Mutating a minibinder against an Alicyclobacillus PIN family protein

The target is a putative toxin-antitoxin system toxin component of the PIN family, from Alicyclobacillus.

Target sequence: MKVVLDTNVFISGLLMPKSVPGRIVQAWKNSQYTLVMSEALLNEIERVLNYPKIQRRLHWESERVKQYVSLLRFYSELVSIEETLISIPRELLRDEKDYPILATYISGQANWLVSGDEHFQDTRRQYSICTPSEFLKEIGI

Starting binder sequence: MSIEEMSEIGKDLVEAARKIVEEAKKKGKLSKKELKKVEGRMFNLLLDAVESGAPLSTEEVEAIAREYKELNRELIASQ

Predicted structure:
């Protein structure tokens, strides 16, 4: 099973390990699904992890952020999204930050895109998009 | 980077993964699900070490990850 996580789901999971997003990230660490990534998503995660308030909450330094992102890259299925981004209709999504996420899902042929209800609303019939709680039910956690 | 060039913590992480693979080999033929679980145990060791602040360089972390992939390949080949 191949899965794309919305970057805010991934970051929330890292910050709150016992939460619903946290249990999704733990399932990835246990190799229960393949995490699909792109350089665009990795760069966004790295950028957020370098925010001073995020580093203070995790008790991480910049070197540890580099190490963590390197492991994300190493243990993820990386896909190129350049051509897919061009093919997505310009007004399909309300949030510009959602385009790289959707493009990663399409390019990677992922089985699921995990995101909150407020994202991708108009496209949920076209794509296999579920909430974090729905995804946990899908994988039996 | 070679195993001999690693820190003591790095060497311990490689040895821990080696023991996991050796234990898995003793169980005979494993299902795809069981093989994924063994891979997940190794990955989780390294990721937990990084998250907890183990004194490793990024170069060393990458070298350990490559060694874990090799150990996993050895397990699969033994099937």
């Amino acid at each position: 099973m191949k899965v794309v996580l919305d970057t805010n789901v991934f970051i929330s999971g890292l910050l709150m390990p016992k939460s619903v997003p946290g249990r999704i990230v733990q399932a990835w660490k246990n190799s229960q699904y393949t995490l699909v990534m792109s350089e665009a998503l990795l760069n966004e995660i790295e950028r957020v992890l370098n925010y001073p308030k995020i580093q203070r909450r995790l008790h991480w330094e910049s070197e540890r952020v580099k190490q963590y992102v390197s492991l994300l890259r190493f243990y993820s299925e990386l896909v190129s999204i350049e051509e897919t981004l061009i093919s997505i209709p310009r007004e399909l999504l309300r949030d510009e930050k959602d385009y790289p996420i959707l493009a990663t899902y399409i390019s990677g042929q992922a089985n699921w895109l995990v995101s909150g209800d407020e994202h991708f609303q108009d496209t949920r019939r076209q794509y296999s998009i579920c909430t974090p709680s729905e995804f946990l039910k899908e994988i039996g956690i | 980077m070679s195993i001999e060039e690693m820190s003591e913590i790095g060497k311990d992480l490689v040895e821990a993964a080696r023991k996991i693979v050796e234990e898995a080999k003793k169980k005979g033929k494993l299902s795809k699900k069981e093989l994924k679980k063994v891979e997940g145990r190794m990955f989780n060791l390294l990721l937990d070490a990084v998250e907890s602040g183990a004194p490793l360089s990024t170069e060393e972390v990458e070298a350990i990850a490559r060694e874990y992939k090799e150990l996993n390949r050895e397990l699969i080949a033994s099937q």

All structures and binding effects here are predicted; none are measured.

Variant 1. Problem: The baseline, meaning the best design so far, is initially the starting binder. Its Asn44, in helix 2, grazes target Gln26, Lys29 and Asn30, while its Glu62, in helix 3, hydrogen-bonds to target Ser70. Does Asn44Gly with Glu62Ala bring about stronger predicted binding? Solution: No, predicted binding weakens. Gly44 makes no lasting contact, and Ala62 only brushes target Phe74. The lost hydrogen bond or glycine's tendency to loosen a helix could be responsible. Neither mutation is kept.

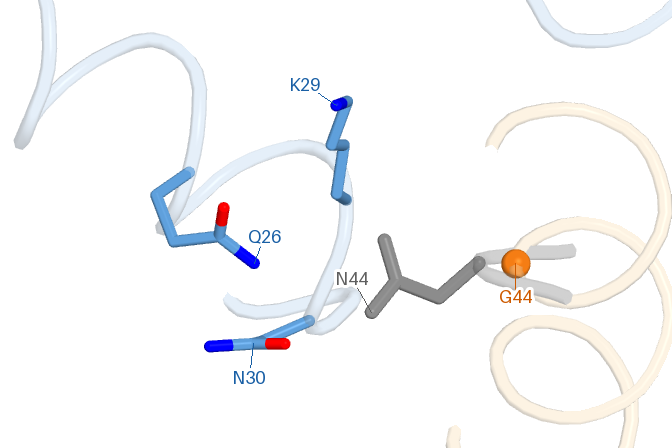
Asn44Gly near target Gln26, Lys29 and Asn30, with the old side chain gray, the new one orange and target residues blue. In every panel, a dashed line is a polar contact in that particular model; some don't hold up in repeat predictions, and the text doesn't count them.

Variant 2. Problem: Binder Glu51, in helix 2, forms a salt bridge with target Lys29, makes a backbone hydrogen bond to Trp60 and lies against Trp60 and Tyr68. Is the Glu51Asp variant predicted to enhance binding? Solution: No, it reduces predicted binding and is dropped. Asp51 retains only the salt bridge. One carbon shorter, it seems unable to reach the aromatic rings, suggesting that charge alone is insufficient here.

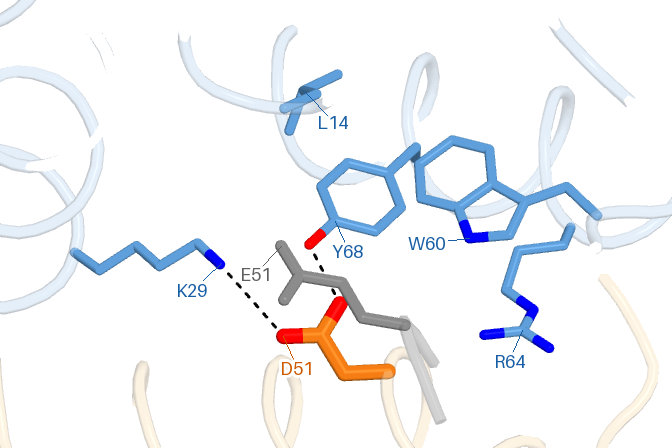
Glu51Asp with target Leu14, Lys29, Trp60, Arg64 and Tyr68.

Variant 3. Problem: Binder Leu47, in helix 2, rests on target Lys29, Tyr68 and Leu71; binder Thr58, in helix 3, hydrogen-bonds to target Glu63 through side chain and backbone. Is Leu47Glu with Thr58Asn tolerated without loss of predicted affinity? Solution: No, much predicted affinity is lost, and the baseline stands. Glu47 keeps leucine's neighbors, adding a salt bridge to Lys29 and a hydrogen bond to Tyr68. Asn58 trades the Glu63 bonds for contact with target Gln67. Burying a charge and losing those bonds may both be costly.

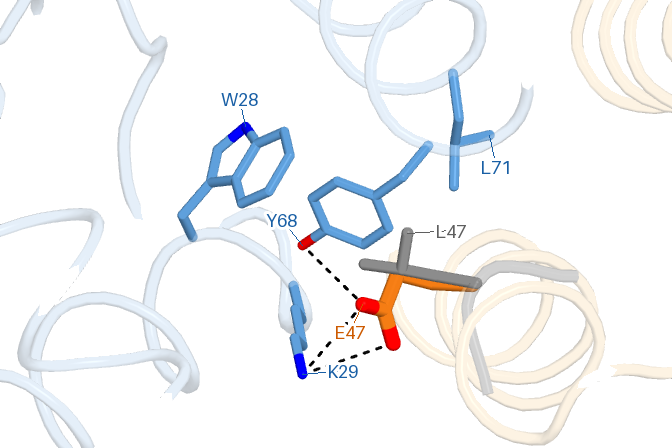
Leu47Glu with target Trp28, Lys29, Tyr68 and Leu71.

Variant 4. Problem: Binder Asn44 lightly touches target Gln26, Lys29 and Asn30, and binder Ala65, in helix 3, sits against target Phe74. Could Asn44Asp with Ala65Asn boost predicted affinity? Solution: No, it likely reduces binding greatly, and both are discarded. Asp44 only skims Lys29. Asn65 contacts target Phe74 and Tyr75 and hydrogen-bonds to the latter. An amide may be poorly suited to this aromatic patch, though either mutation could cause the loss.

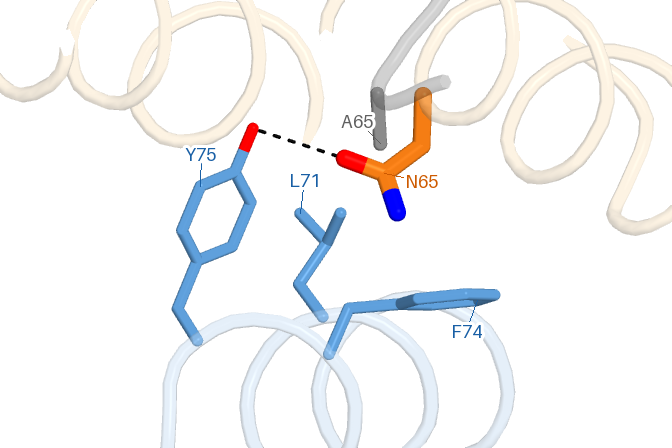
Ala65Asn with target Leu71, Phe74 and Tyr75.

Variant 5. Problem: Binder Val61, in helix 3, nestles against target Gln67 and Leu71. Describe the change in predicted affinity resulting from Val61His. Solution: Predicted affinity falls steeply, so valine stays. His61 touches only Gln67, and binder Leu47 also loses Leu71. The larger, more polar ring probably disrupts the nonpolar packing around that target leucine.

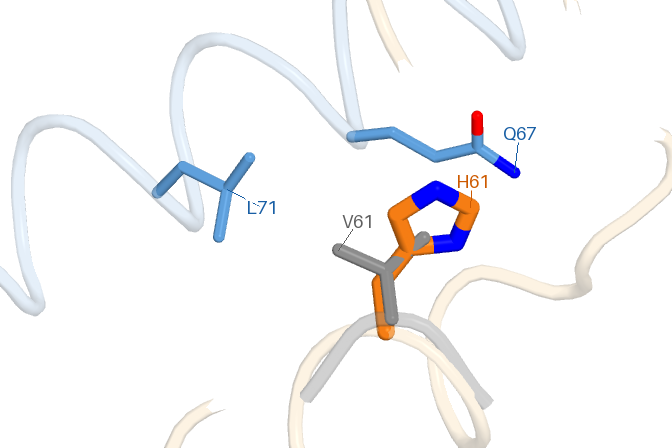
Val61His with target Gln67 and Leu71.

Variant 6. Problem: Binder Glu51 pairs with target Lys29 and lies on Trp60 and Tyr68, while binder Lys69, in helix 3, leans on target Phe74. Does Glu51Asp with Lys69Val bring about stronger predicted binding than the baseline's? Solution: No, predicted binding weakens, and neither is adopted. Asp51 keeps the salt bridge and makes a backbone hydrogen bond to target Arg64, but again leaves the rings. Val69 still touches Phe74. Since Glu51Asp is unfavorable alone, it may explain the decline.

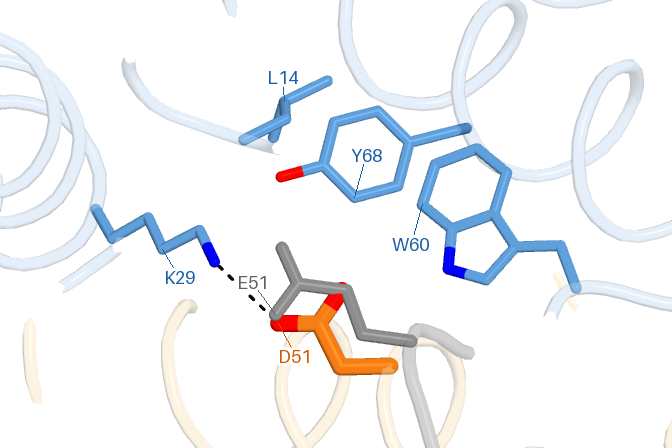
Glu51Asp with target Leu14, Lys29, Trp60 and Tyr68.

Variant 7. Problem: Binder Gly40, in helix 2, makes only glancing contact with target Lys29 and Ser31. Is the Gly40Ser variant predicted to enhance binding? Solution: Yes, it enhances predicted binding and becomes the baseline. Ser40 hydrogen-bonds to the backbone of Lys29, and binder Glu62 and Lys69 gain contacts with target Phe74. Serine plausibly supplies a small polar partner while making the helix less flexible.

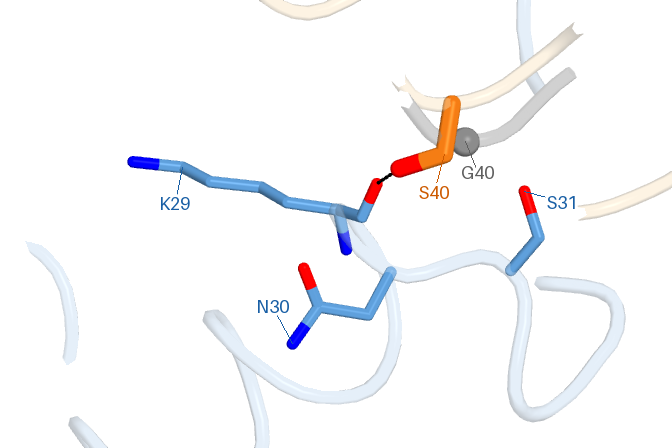
Gly40Ser with target Lys29, Asn30 and Ser31.

Variant 8. Problem: Binder Glu39, in helix 2, has no persistent target partner. Binder Thr58 hydrogen-bonds to target Glu63 and touches Gln67. Is Glu39Gln with Thr58Arg tolerated without loss of predicted affinity? Solution: No, predicted affinity drops, and both are rejected. Gln39 remains unengaged, while Arg58 abandons Glu63 and lies against target Lys66. Losing the hydrogen bonds and bringing positive charges together is a plausible cause, though unproven in this pair.

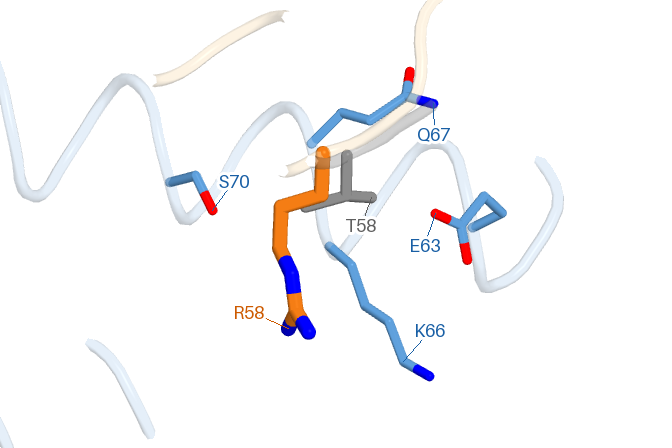
Thr58Arg with target Glu63, Lys66, Gln67 and Ser70.

Variant 9. Problem: Binder Leu47 fits against target Lys29, Tyr68 and Leu71. Could Leu47Glu alone boost predicted affinity? Solution: No, it likely reduces binding severely, so leucine remains. Glu47 keeps those neighbors and forms a salt bridge with Lys29, but binder Asn44 loses a hydrogen bond to that lysine's backbone. The ion pair apparently cannot repay the cost of stripping water from a carboxylate in a largely nonpolar site.

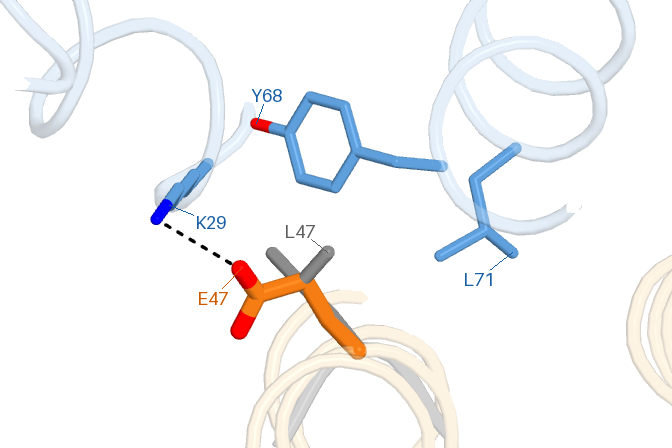
Leu47Glu with target Lys29, Tyr68 and Leu71.

Variant 10. Problem: Binder Lys36, in helix 2, grazes target Ser31, and the binder's own Tyr68, in helix 3, grazes target Tyr75. Describe the change in predicted affinity resulting from Lys36Arg with Tyr68Phe. Solution: Predicted affinity holds roughly steady, and the baseline is unchanged. Arg36 settles against Ser31, while Phe68 still only brushes Tyr75. Both are conservative changes at the margin, which probably explains the indifference.

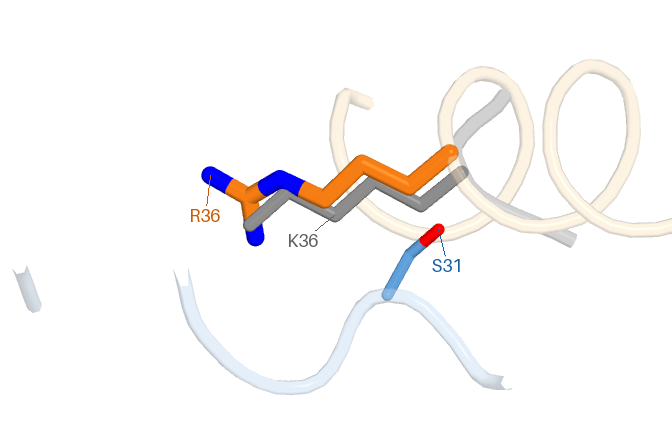
Lys36Arg beside target Ser31.

Variant 11. Problem: In binder helix 2, Phe43 lies against target Trp28, Lys29 and Tyr75, while Ser52 has no regular target contact. Does Phe43Arg with Ser52Asn bring about stronger predicted binding? Solution: Yes, stronger binding is predicted, and both enter the baseline. Arg43 keeps Lys29 and Tyr75 and hydrogen-bonds to the backbone of Trp28; Asn52 stays unengaged. Binder Asn44 gains hydrogen bonds to target Gln26 and Asn30, although Ser40 loses its bond to Lys29. Arginine's long stem and polar tip may suit this mixed surface, but its contribution is not isolated.

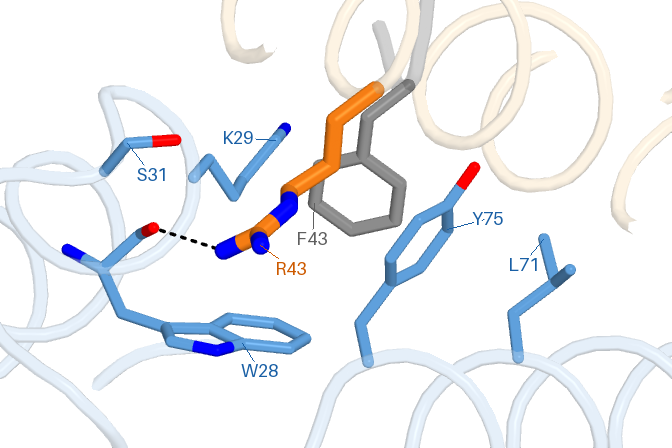
Phe43Arg with target Trp28, Lys29, Ser31, Leu71 and Tyr75.

Variant 12. Problem: Binder Leu56, in the loop before helix 3, makes a backbone hydrogen bond to target Gln67, and binder Ala65 abuts target Phe74. Is the Leu56Lys and Ala65Glu variant predicted to enhance binding? Solution: No, it sharply reduces predicted binding and is discarded. Lys56 preserves the backbone bond. Glu65 presses on target Leu71 and Phe74 and hydrogen-bonds to Ser70, which binder Glu62 loses. Charge on this nonpolar patch may be costly, as may removing the loop's leucine.

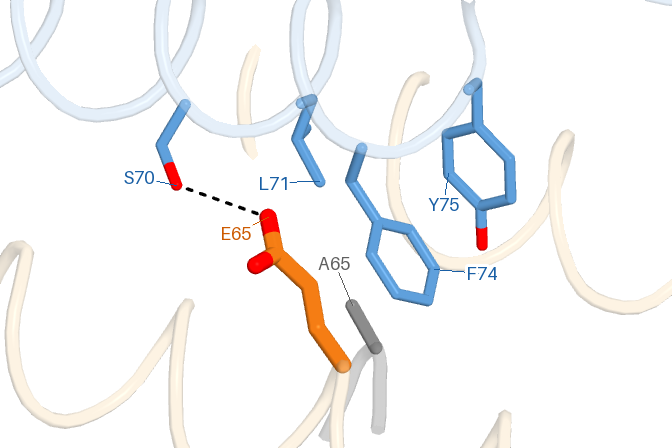
Ala65Glu with target Ser70, Leu71, Phe74 and Tyr75.

Variant 13. Problem: Binder Arg43 bonds to the backbone of target Trp28 and touches Lys29 and Tyr75. Binder Leu46, also in helix 2, rests on target Leu71. Is Arg43Gln with Leu46Met tolerated without loss of predicted affinity? Solution: Yes, predicted affinity is about the same, though neither is carried forward. Gln43 keeps only Tyr75, Met46 still covers Leu71, and binder Leu47 gains Tyr75. Arginine's bond thus seems dispensable, unless other changes compensate.

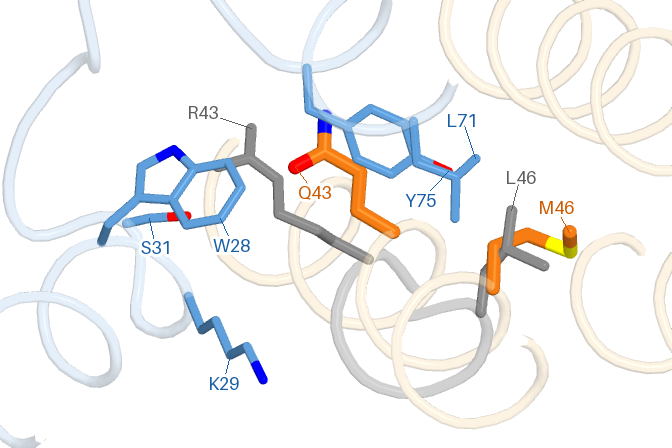
Arg43Gln and Leu46Met with target Trp28, Lys29, Ser31, Leu71 and Tyr75.

Variant 14. Problem: Binder Leu47 now contacts target Trp28, Lys29, Tyr68 and Leu71. Could Leu47Phe boost predicted affinity? Solution: Yes, it likely boosts binding, and it joins the baseline. Phe47 retains these partners and also reaches target Leu72 and Tyr75. The larger ring seems to fill the nonpolar site better, outweighing the backbone hydrogen bonds lost from binder Val50 to target Arg64 and from binder Glu51 to target Trp60.

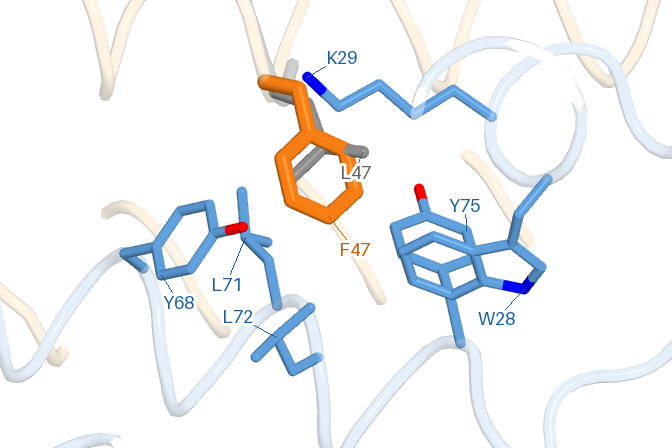
Leu47Phe with target Trp28, Lys29, Tyr68, Leu71, Leu72 and Tyr75.

Variant 15. Problem: Binder Asn44 hydrogen-bonds to target Gln26, Asn30 and the Lys29 backbone. Binder Val50, in helix 2, sits on target Gln67, Tyr68 and Leu71. Describe the change in predicted affinity resulting from Asn44Ser with Val50Asp. Solution: Predicted affinity plunges, and the baseline stands. Ser44 loses the hydrogen bonds. Asp50 forms a salt bridge with target Arg64 and keeps Leu71, but leaves Gln67 and Tyr68, while binder Glu51 slips off target Trp60 and Tyr68. Both the lost bonds and the disturbed packing could contribute.

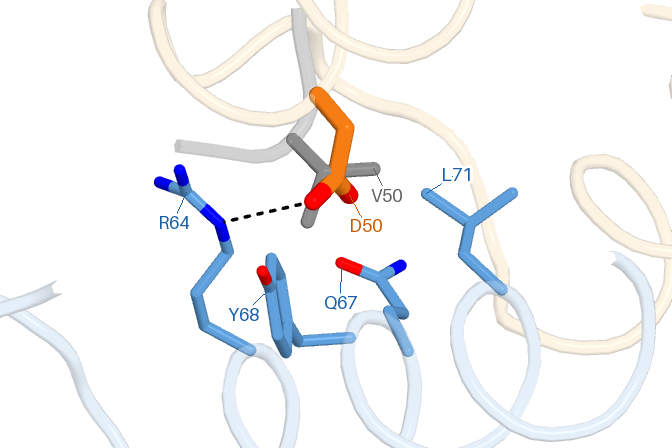
Val50Asp with target Arg64, Gln67, Tyr68 and Leu71.

Variant 16. Problem: Binder Ala65 touches target Phe74. Does Ala65Tyr bring about stronger predicted binding? Solution: No; predicted binding roughly matches the baseline's, so alanine stays. Tyr65 lies against target Phe74 and Tyr75 and hydrogen-bonds to the Phe74 backbone. However, binder Glu62 loses target Ser70, and binder Arg66 loses Phe74. There is evidently room for a ring, but gains and losses may cancel.

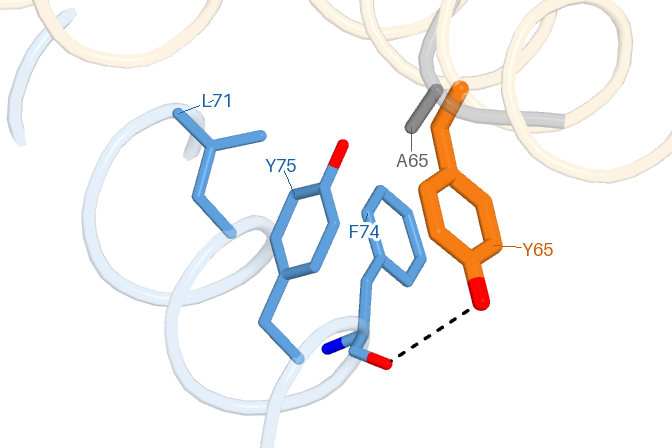
Ala65Tyr with target Leu71, Phe74 and Tyr75.

Variant 17. Problem: Binder Glu51 contacts target Leu14, Trp60 and Tyr68, forms a salt bridge with Lys29 and makes a backbone hydrogen bond to Arg64. Is the Glu51Ile variant predicted to enhance binding? Solution: No, predicted binding is essentially unaltered, and glutamate is retained. Ile51 keeps everything except the salt bridge. As aspartate keeps the bridge but loses the packing and fares worse, packing appears to matter more than charge here.

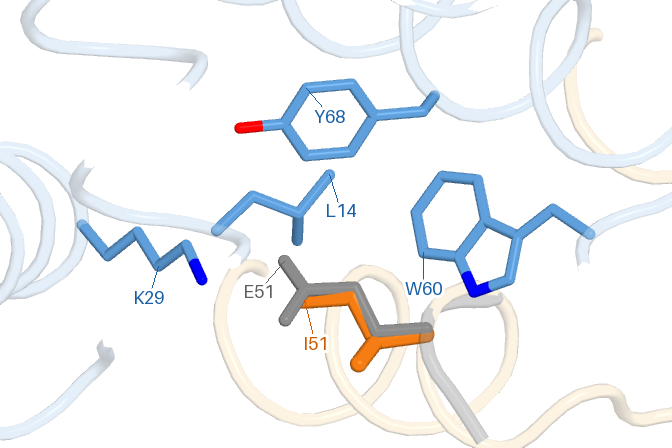
Glu51Ile with target Leu14, Lys29, Trp60 and Tyr68.

The best design overall is variant 14, carrying Gly40Ser, Phe43Arg, Leu47Phe and Ser52Asn. It is predicted to bind far better than the starting binder, with a confidently modelled interface.

Final binder sequence: MSIEEMSEIGKDLVEAARKIVEEAKKKGKLSKKELKKVESRMRNLLFDAVENGAPLSTEEVEAIAREYKELNRELIASQ

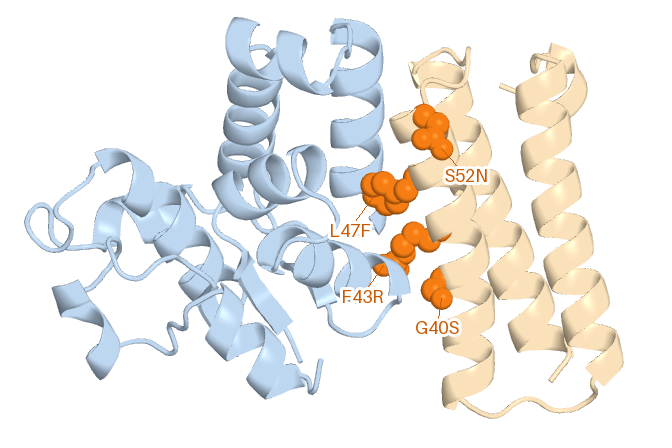
The final complex, with the target pale blue, the binder pale orange and side chains that differ from the start as orange spheres.

The predictions favor a nonpolar center covering target Tyr68 and Leu71. Binder position 47 does best with phenylalanine, supported by leucine or perhaps methionine at 46 and compact valines at 50 and 61. Position 51 needs a side chain that reaches target Trp60 and Tyr68, whether glutamate or isoleucine. Against target Phe74, alanine or tyrosine serves at 65.

Around this center, the predictions favor polar residues: serine over glycine at binder position 40 and, on evidence from paired mutations only, arginine or glutamine at 43, asparagine at 44 for target Gln26 and Asn30, threonine at 58 for target Glu63, and glutamate at 62 for target Ser70.

They disfavor glutamate at binder position 47, aspartate at 51 and histidine at 61 and, less certainly, aspartate at 50 and asparagine or glutamate at 65. On this target, a new salt bridge or hydrogen bond seldom appears to repay disturbing the nonpolar packing.